The target is a PadR family transcriptional regulator from Actinoplanes rishiriensis: MQRVDTTQLLKGVLDLAVLAVLRDEDGYGYDILRRLRAAGLDDVGDASVYGTLRRLFNAGFLNTYVVPSDEGPHRKYYALNAAGRAELQRSGKIWQGFASIMEDLLRDRGAA

The starting antibody Fv, with heavy (HC) and light (LC) chains each numbered sequentially: VH: QVQLQQSDAELVKPGASVKISCKASGYIPPDDDIHWVKQKPEQGLEWIGYINLYDGFSKYNEKFKGKATLTADKSSSTAYMQLNSLTSEDSAVYFCKMEIIFYWGQGTTLTVSS VL: DIVMTQSQKFMSTSLGNRVSVTCKASQNIEKYLAWFQQKPGQSPKTLIYSATKRFSGVPDRFTGSGSGTDFTLTINNVQSEDLAEYFCQQNFNIPMTFGGGTKLEIK

A model of the two together, with the target as the first chain:
Amino acid sequence: MQRVDTTQLLKGVLDLAVLAVLRDEDGYGYDILRRLRAAGLDDVGDASVYGTLRRLFNAGFLNTYVVPSDEGPHRKYYALNAAGRAELQRSGKIWQGFASIMEDLLRDRGAA
Amino acid sequence: QVQLQQSDAELVKPGASVKISCKASGYIPPDDDIHWVKQKPEQGLEWIGYINLYDGFSKYNEKFKGKATLTADKSSSTAYMQLNSLTSEDSAVYFCKMEIIFYWGQGTTLTVSS
Amino acid sequence: DIVMTQSQKFMSTSLGNRVSVTCKASQNIEKYLAWFQQKPGQSPKTLIYSATKRFSGVPDRFTGSGSGTDFTLTINNVQSEDLAEYFCQQNFNIPMTFGGGTKLEIK
Repeated sequence: MQRVDTTQLLKGVLDLAVLAVLRDEDGYGYDILRRLRAAGLDDVGDASVYGTLRRLFNAGFLNTYVVPSDEGPHRKYYALNAAGRAELQRSGKIWQGFASIMEDLLRDRGAA
Repeated sequence: QVQLQQSDAELVKPGASVKISCKASGYIPPDDDIHWVKQKPEQGLEWIGYINLYDGFSKYNEKFKGKATLTADKSSSTAYMQLNSLTSEDSAVYFCKMEIIFYWGQGTTLTVSS
Repeated sequence: DIVMTQSQKFMSTSLGNRVSVTCKASQNIEKYLAWFQQKPGQSPKTLIYSATKRFSGVPDRFTGSGSGTDFTLTINNVQSEDLAEYFCQQNFNIPMTFGGGTKLEIK
């Protein structure tokens, strides 16, 4: 089993995962989905990614632009704006703290 | 090739309601939104709001909350805008447009006359 | 709301000339600016998106420039079919807002 089934965990963190992907490079919906799956989030679907993008856009964290294509569909690209970068940093720190707490709790701690 | 076909011109009385349709033909990306724009003669354009055909999510210009209601029928690829409590200030040409594909509908002229 | 200002309501020129239509945003909107052309009795058509990029099928005599708050649509070698009204629009923040328009007349 090379990939982790993260379906239940993903429900809590998809916003952060999408922000992290967009920090590296602007992307359109399918591209973002592909990058999430390449990172190991195999259970993420189209509806979840598009719903997340709408939520983040409406929260003021993203801007969009369209890249026309002569041969295929036009693509709506999503980009982190300054507020989105700040939110990624804020939410990322919260996640890192939470992850550290969970690692400590899941470690079999003997008496100190 | 996407085309947007709007319903015919309307002549209505003050206080009535009207429902303008915008039918899309062709492929529509799932995150493409249908925007509605008002244009009065010799005046600028005003953005009313948008709706997504696939999930029905809509967002409004605060100025038009209560005046306009956006709905969508995914099975017919049709967006609708209902305008309520009409006054002469609502007389205008109303356009629908696709965000991603850059196409505008032909416009629907609304005349509110007592 | 972000106010988009087109200070010139009317412009007059001759065939073959260069004209520049300006648009100013009340705050920094980065590159999130589009230009539209509307001929009498017709719906608007997109000319420029992302401030500088031409939409498919738009002649290369149309160019967009600027970023931040000051934007320009330049029409080189003006043709008779360029008789129209030109609008800018920002899509940086909701509500999306339009400039008041600039009517181009050709003598």

All structures and binding outcomes here are computational estimates, and none has been measured.

Could HC D31Y boost the binder's predicted affinity for the target? No, it likely reduces binding. In the starting design, our first reference, HC Asp31 in CDR-H1 rests against target Tyr50 and Lys76, hydrogen-bonding to Tyr78 and, through its backbone, to Lys76. The mutant cannot be placed reliably, perhaps because a bulky ring disturbs this polar network.

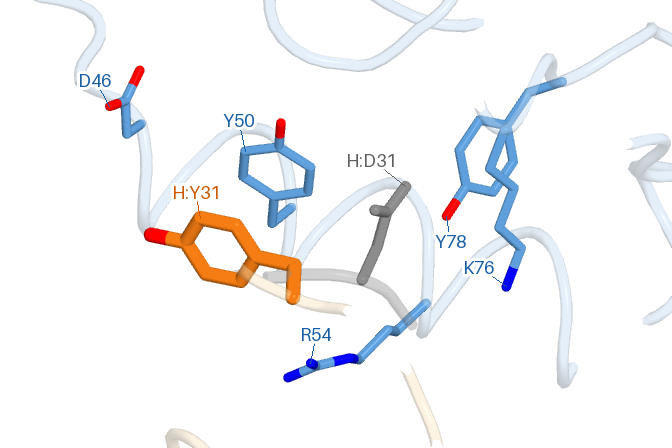
HC D31Y near target Tyr50, Lys76 and Tyr78, with the old side chain gray, the new one orange and target residues blue. Here and below, any dashes link polar atoms that lie close in one sampled model; only those that persist from model to model count as bonds in the text.

Is predicted binding enhanced by LC N91V? No, it is essentially unaltered, and the reference stays. LC Asn91 in CDR-L3 only grazes target Asn63 and Thr64, and valine grazes just Asn63. A few contacts appear elsewhere, including LC Phe55 against target Pro68, without a net benefit.

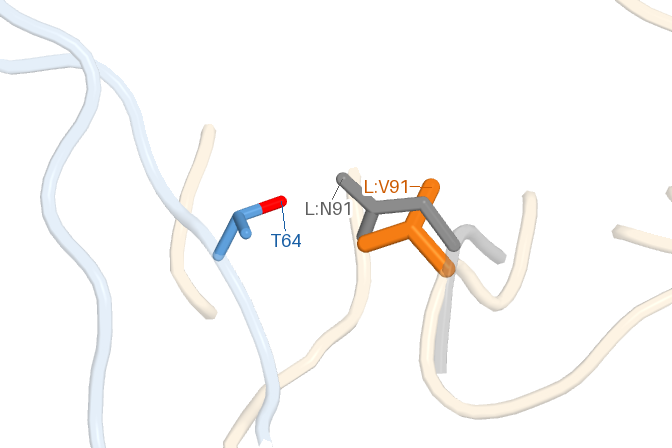
LC N91V beside target Thr64.

Does the LC K31P mutant lose or gain predicted affinity relative to the reference? It loses affinity. LC Lys31 in CDR-L1 hardly reaches target Tyr65, so lost contact explains little, yet the mutant has no dependable pose. Proline restricts the backbone and may misplace neighboring LC Tyr32, which lies against target Asn63 and Thr64.

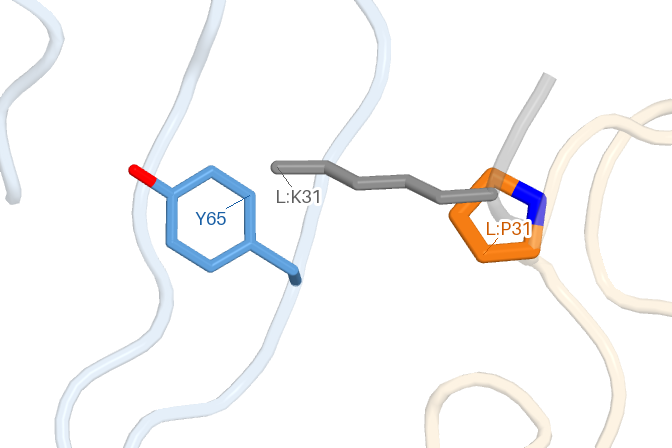
LC K31P beside target Tyr65.

Suppose HC F57Y + HC E99L + HC I100L + LC N93R were present. Would the model make this a poorer binder? No, a better one, and it becomes the reference. In CDR-H3, HC Leu99 trades glutamate's salt bridge to target Lys76 for nonpolar contact with it, while HC Leu100 keeps target Val66 but leaves His74 and Lys76. HC Tyr57 in CDR-H2 holds target Arg54 and lets go of Asn58. LC Arg93 hydrogen-bonds to the backbone of target Gly60, where asparagine had no lasting contact. Arginine's reach may help, but no replacement can be credited alone.

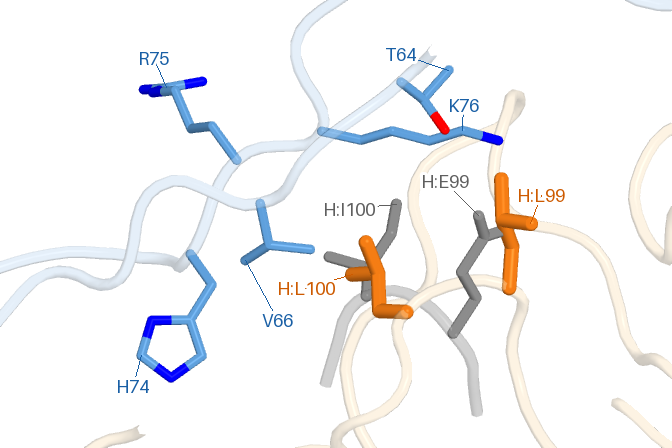
HC E99L + HC I100L near target Val66, His74 and Lys76.

Should HC D31Y be considered a predicted gain of binding on this new reference? No, it is expected to lose a great deal. HC Asp31 now lies against target Tyr50 and Tyr78 and still hydrogen-bonds to Tyr78 and Lys76. Tyrosine again leaves no trustworthy pose, suggesting that this arrangement also leans on the small polar residue.

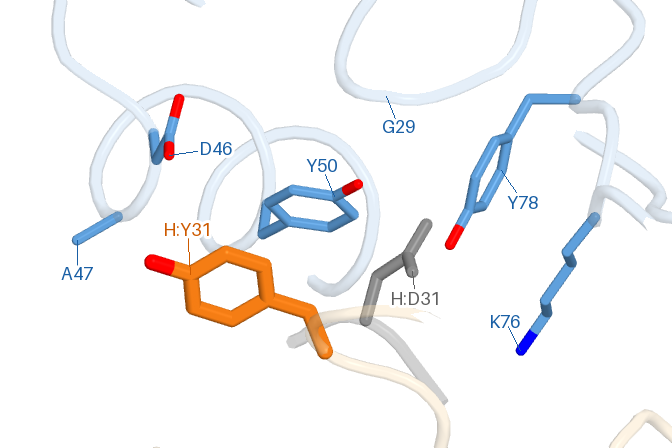
HC D31Y near target Tyr50, Lys76 and Tyr78.

Could HC N52F + HC D55E + LC Y32I + LC R93N strengthen predicted binding? No, it likely weakens it sharply, and no convincing complex emerges. HC Asn52 only skims target Arg54, but the other replacements alter established contacts: HC Asp55's salt bridge to Arg54, LC Tyr32's ring against target Asn63, and LC Arg93's bond to target Gly60. Any of the four could be responsible.

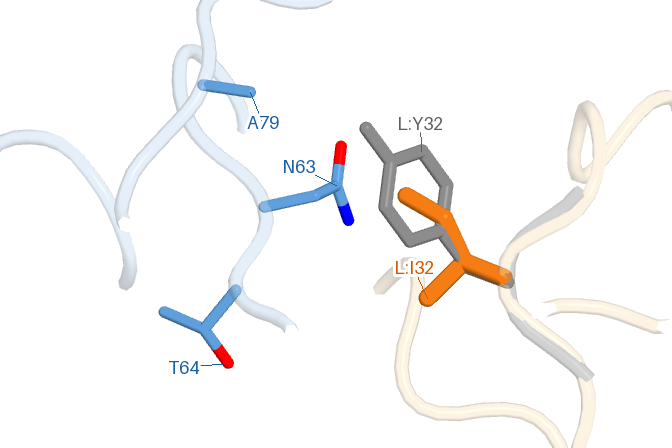
LC Y32I near target Asn63 and Thr64, with the mutant laid onto the reference's pose.

Is modelled binding enhanced by LC I94Y? Yes, it is enhanced, and this mutant is the new reference. Both residues at this CDR-L3 position press against Phe57 on a target helix, but an aromatic ring plausibly offers it a broader matching surface. Elsewhere, HC Lys59 gains contact with target Asn58 and LC Tyr32 with target Thr64.

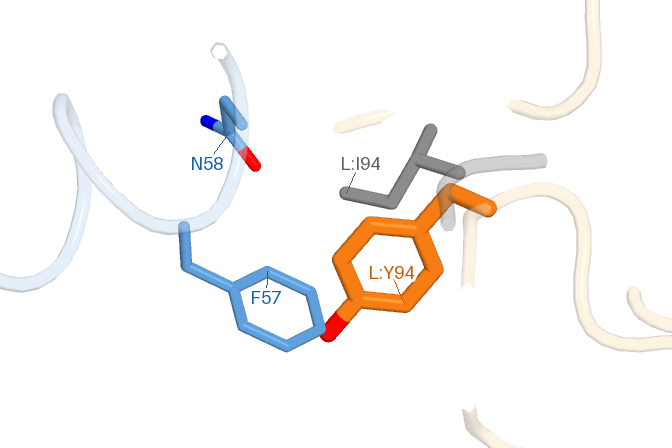
LC I94Y beside target Phe57 and Asn58.

Does HC D31Y + HC F102L lose or gain predicted affinity? It gains, and both replacements are carried forward. HC Tyr31 leaves aspartate's partners Lys76 and Tyr78 on the target, settling against Asp46, Ala47 and Tyr50 and hydrogen-bonding to Asp46. HC Asp32 forms a salt bridge to target Lys76. In CDR-H3, HC Leu102 keeps target Val66 and exchanges Pro68 for His74. The smaller residue at 102 may let the binder seat so that tyrosine fits, though LC Tyr94 is also new since tyrosine was last tried.

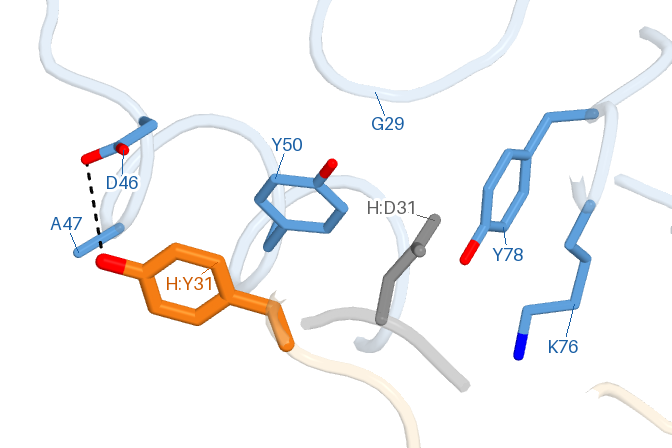
HC D31Y near target Asp46, Ala47 and Tyr50.

Suppose the reference carried HC Y57H + HC K59L + HC L99P + LC F55L. Would it be a poorer binder in the prediction? Yes, a far poorer one. HC His57 still meets target Arg54, and HC 59 remains marginal at target Asn58. However, HC Pro99 scarcely reaches target Val66, where leucine covered Val66 and His74, and LC Leu55 loses phenylalanine's contact with target Pro68. The bonds from HC Tyr31 and HC Asp32 also vanish. Thinner nonpolar packing is a plausible cause, though no replacement is isolated.

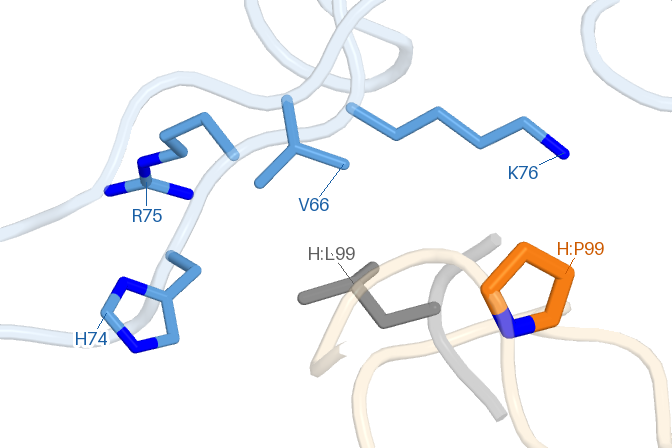
HC L99P near target Val66 and His74.

Should HC N52W + HC L102T + LC S50V + LC F55H count as a predicted gain of binding? No, it shows a large loss. HC Trp52 adds packing against target Tyr50 and Arg54, LC Val50 adds it against target Tyr65, and LC His55 retains target Pro68. But the shorter, polar HC Thr102 only brushes target Val66 and His74, which leucine covered. That loss may outweigh the additions, although the four effects cannot be separated.

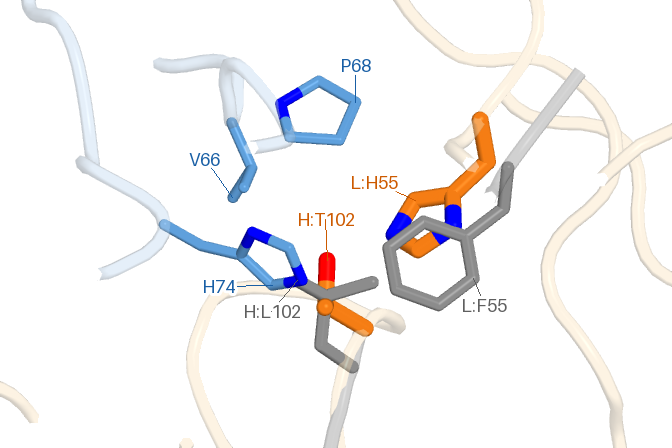
HC L102T + LC F55H near target Val66, Pro68 and His74.

Could HC L100F + HC L102W + LC F92W + LC Y94N raise predicted affinity? No, it likely falls steeply, and the pose becomes uncertain. The two HC leucines fit against target Thr64, Tyr65, Val66 and His74, LC Phe92 against target Asn63, and LC Tyr94 against target Phe57. Three larger side chains may crowd the interface while asparagine removes an aromatic partner.

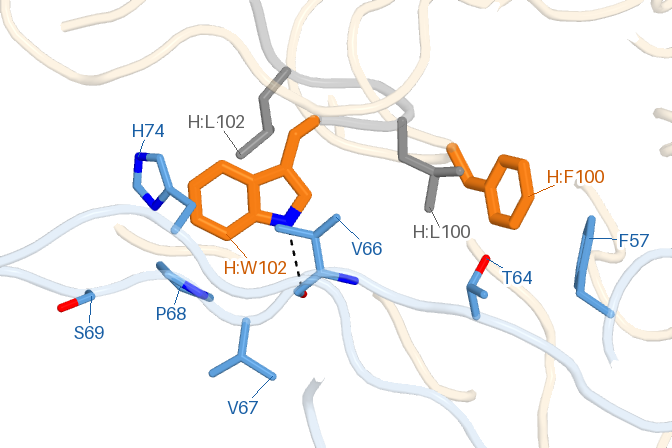
HC L100F + HC L102W near target Thr64, Val66 and His74.

Is predicted binding enhanced by HC L99I? No, it is greatly diminished. HC Leu99 touches both target Val66 and His74, whereas isoleucine keeps only Val66. Branching next to the backbone may suit this space poorly. With HC Tyr103 gaining a hydrogen bond to target His74, the contacts do not fully explain so large a drop.

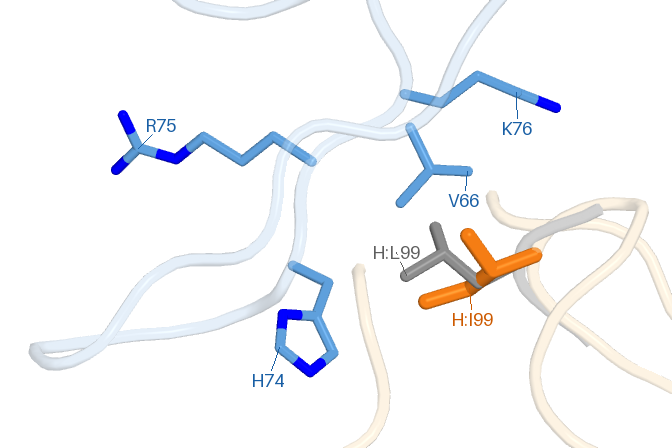
HC L99I near target Val66 and His74.

Does HC Y31G lose or gain computed affinity against the reference? It loses affinity. Glycine gives up HC Tyr31's hydrogen bond to target Asp46 and its packing on Asp46, Ala47 and Tyr50, making only a backbone bond to target Lys76. HC Leu100 also slips off target Thr64 and Tyr65. In this setting the tyrosine side chain appears to contribute in its own right.

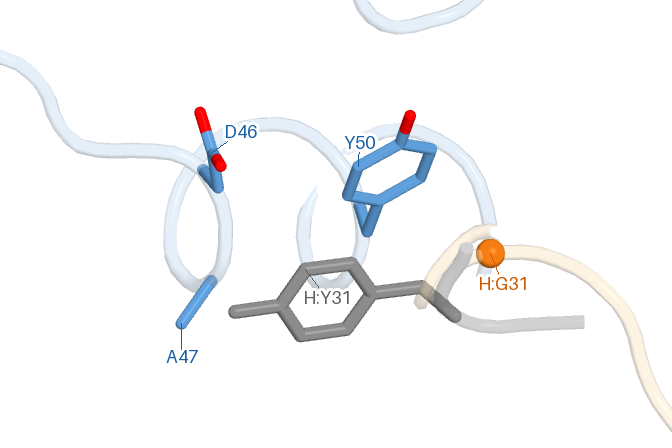
HC Y31G near target Asp46, Ala47 and Tyr50.

Suppose HC L102E were present. Would the binder be predicted to do worse? Yes, much worse, with no reliable pose. HC Leu102 covers target Val66 and His74. A carboxylate against valine would have to shed water with little in return, which probably explains why it cannot stand in for leucine.

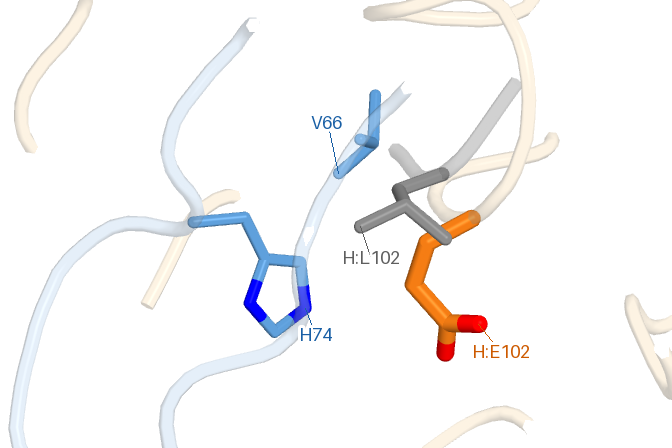
HC L102E near target Val66 and His74.

Should HC L99F be considered a gain of binding in the model? No, it loses binding. Phenylalanine keeps target Val66 but contacts Lys76 in place of His74. HC Tyr31 loses target Asp46 and HC Leu100 loses target Thr64, suggesting that the larger ring nudges the binder out of position. Shape seems to matter here as well as hydrophobicity.

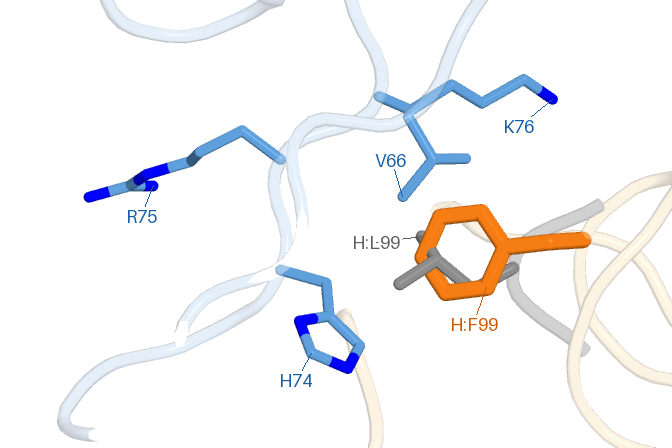
HC L99F near target Val66, His74 and Lys76.

Could HC I101D boost predicted affinity? No, binding likely stays level, and the reference is kept. HC Ile101 only grazes target Val66, and aspartate makes no persistent contact. Although HC Tyr31's bond to target Asp46 and HC Leu102's packing on Val66 drop out, the charge is tolerated, probably because this position lies at the interface's edge.

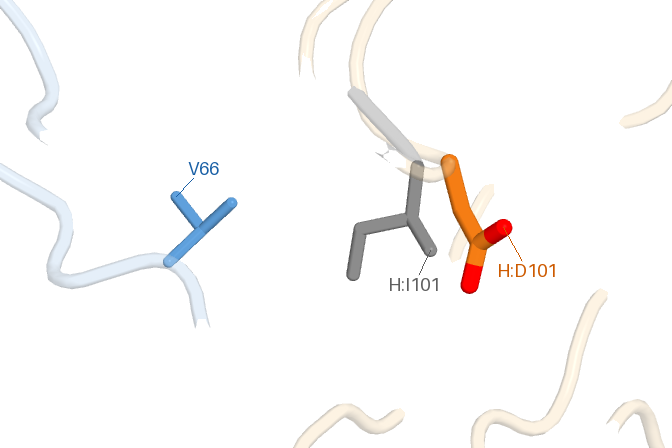
HC I101D beside target Val66.

Is computed binding enhanced by HC Y50R? No, it is severely diminished, and the complex cannot be placed with confidence. HC Tyr50 in CDR-H2 makes only light contact with target Arg54 and Asn58. Arginine may repel Arg54, or the lost ring may have supported the binder's own loops.

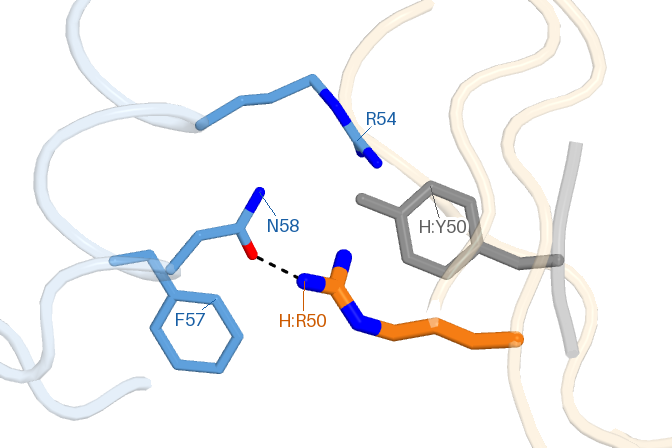
HC Y50R near target Arg54, Phe57 and Asn58.

Does LC N91V lose or gain predicted affinity on the present reference? It gains, and the replacement is kept. LC Asn91 skims target Phe57 and Thr64, valine skims only Thr64, and HC Leu100 loses target Tyr65, so the contacts do not explain the gain. A replacement that was neutral earlier may now suit its altered surroundings.

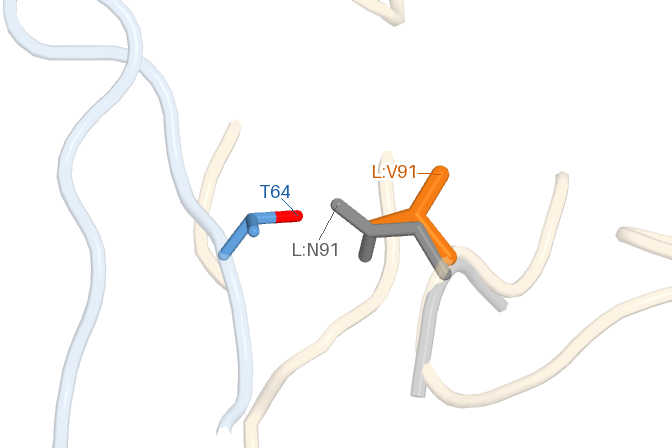
LC N91V beside target Thr64.

This mutant is the best overall, with a confidently modelled interface and far better predicted binding than the start. It carries HC D31Y + HC F57Y + HC E99L + HC I100L + HC F102L + LC N91V + LC N93R + LC I94Y: VH: QVQLQQSDAELVKPGASVKISCKASGYIPPYDDIHWVKQKPEQGLEWIGYINLYDGYSKYNEKFKGKATLTADKSSSTAYMQLNSLTSEDSAVYFCKMLLILYWGQGTTLTVSS VL: DIVMTQSQKFMSTSLGNRVSVTCKASQNIEKYLAWFQQKPGQSPKTLIYSATKRFSGVPDRFTGSGSGTDFTLTINNVQSEDLAEYFCQQVFRYPMTFGGGTKLEIK

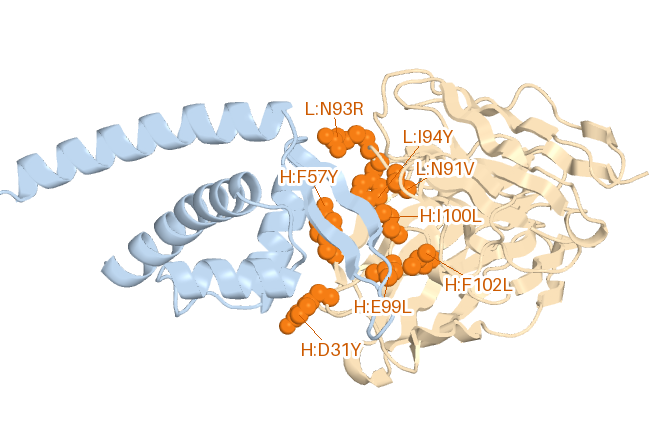
The whole final complex, with the target pale blue, the binder pale orange and side chains that differ from the start as orange spheres.

What does this target want from a binder? The predictions favor leucines at HC 99, 100 and 102 over target Thr64, Val66 and His74, flanked by aromatic LC Tyr32, Tyr49, Phe55 and Phe92 along the target's stretch from Asn63 to Pro68. On the target's helices, they favor LC Tyr94 against Phe57, and HC Tyr31 against Asp46 and Tyr50, the latter seen to help only in designs with HC Leu102 and LC Tyr94. Acidic HC Asp32 and Asp33 pair with target Lys76, and HC Asp55 with target Arg54, while LC Arg93 reaches the target backbone at Gly60 and Leu62.

The predictions disfavor isoleucine or phenylalanine at HC 99, glutamate at HC 102, glycine at HC 31, arginine at HC 50 and proline at LC 31. Peripheral HC 101 tolerates a negative charge, and the modelled value of HC Tyr31 and LC Val91 depends on the rest of the design.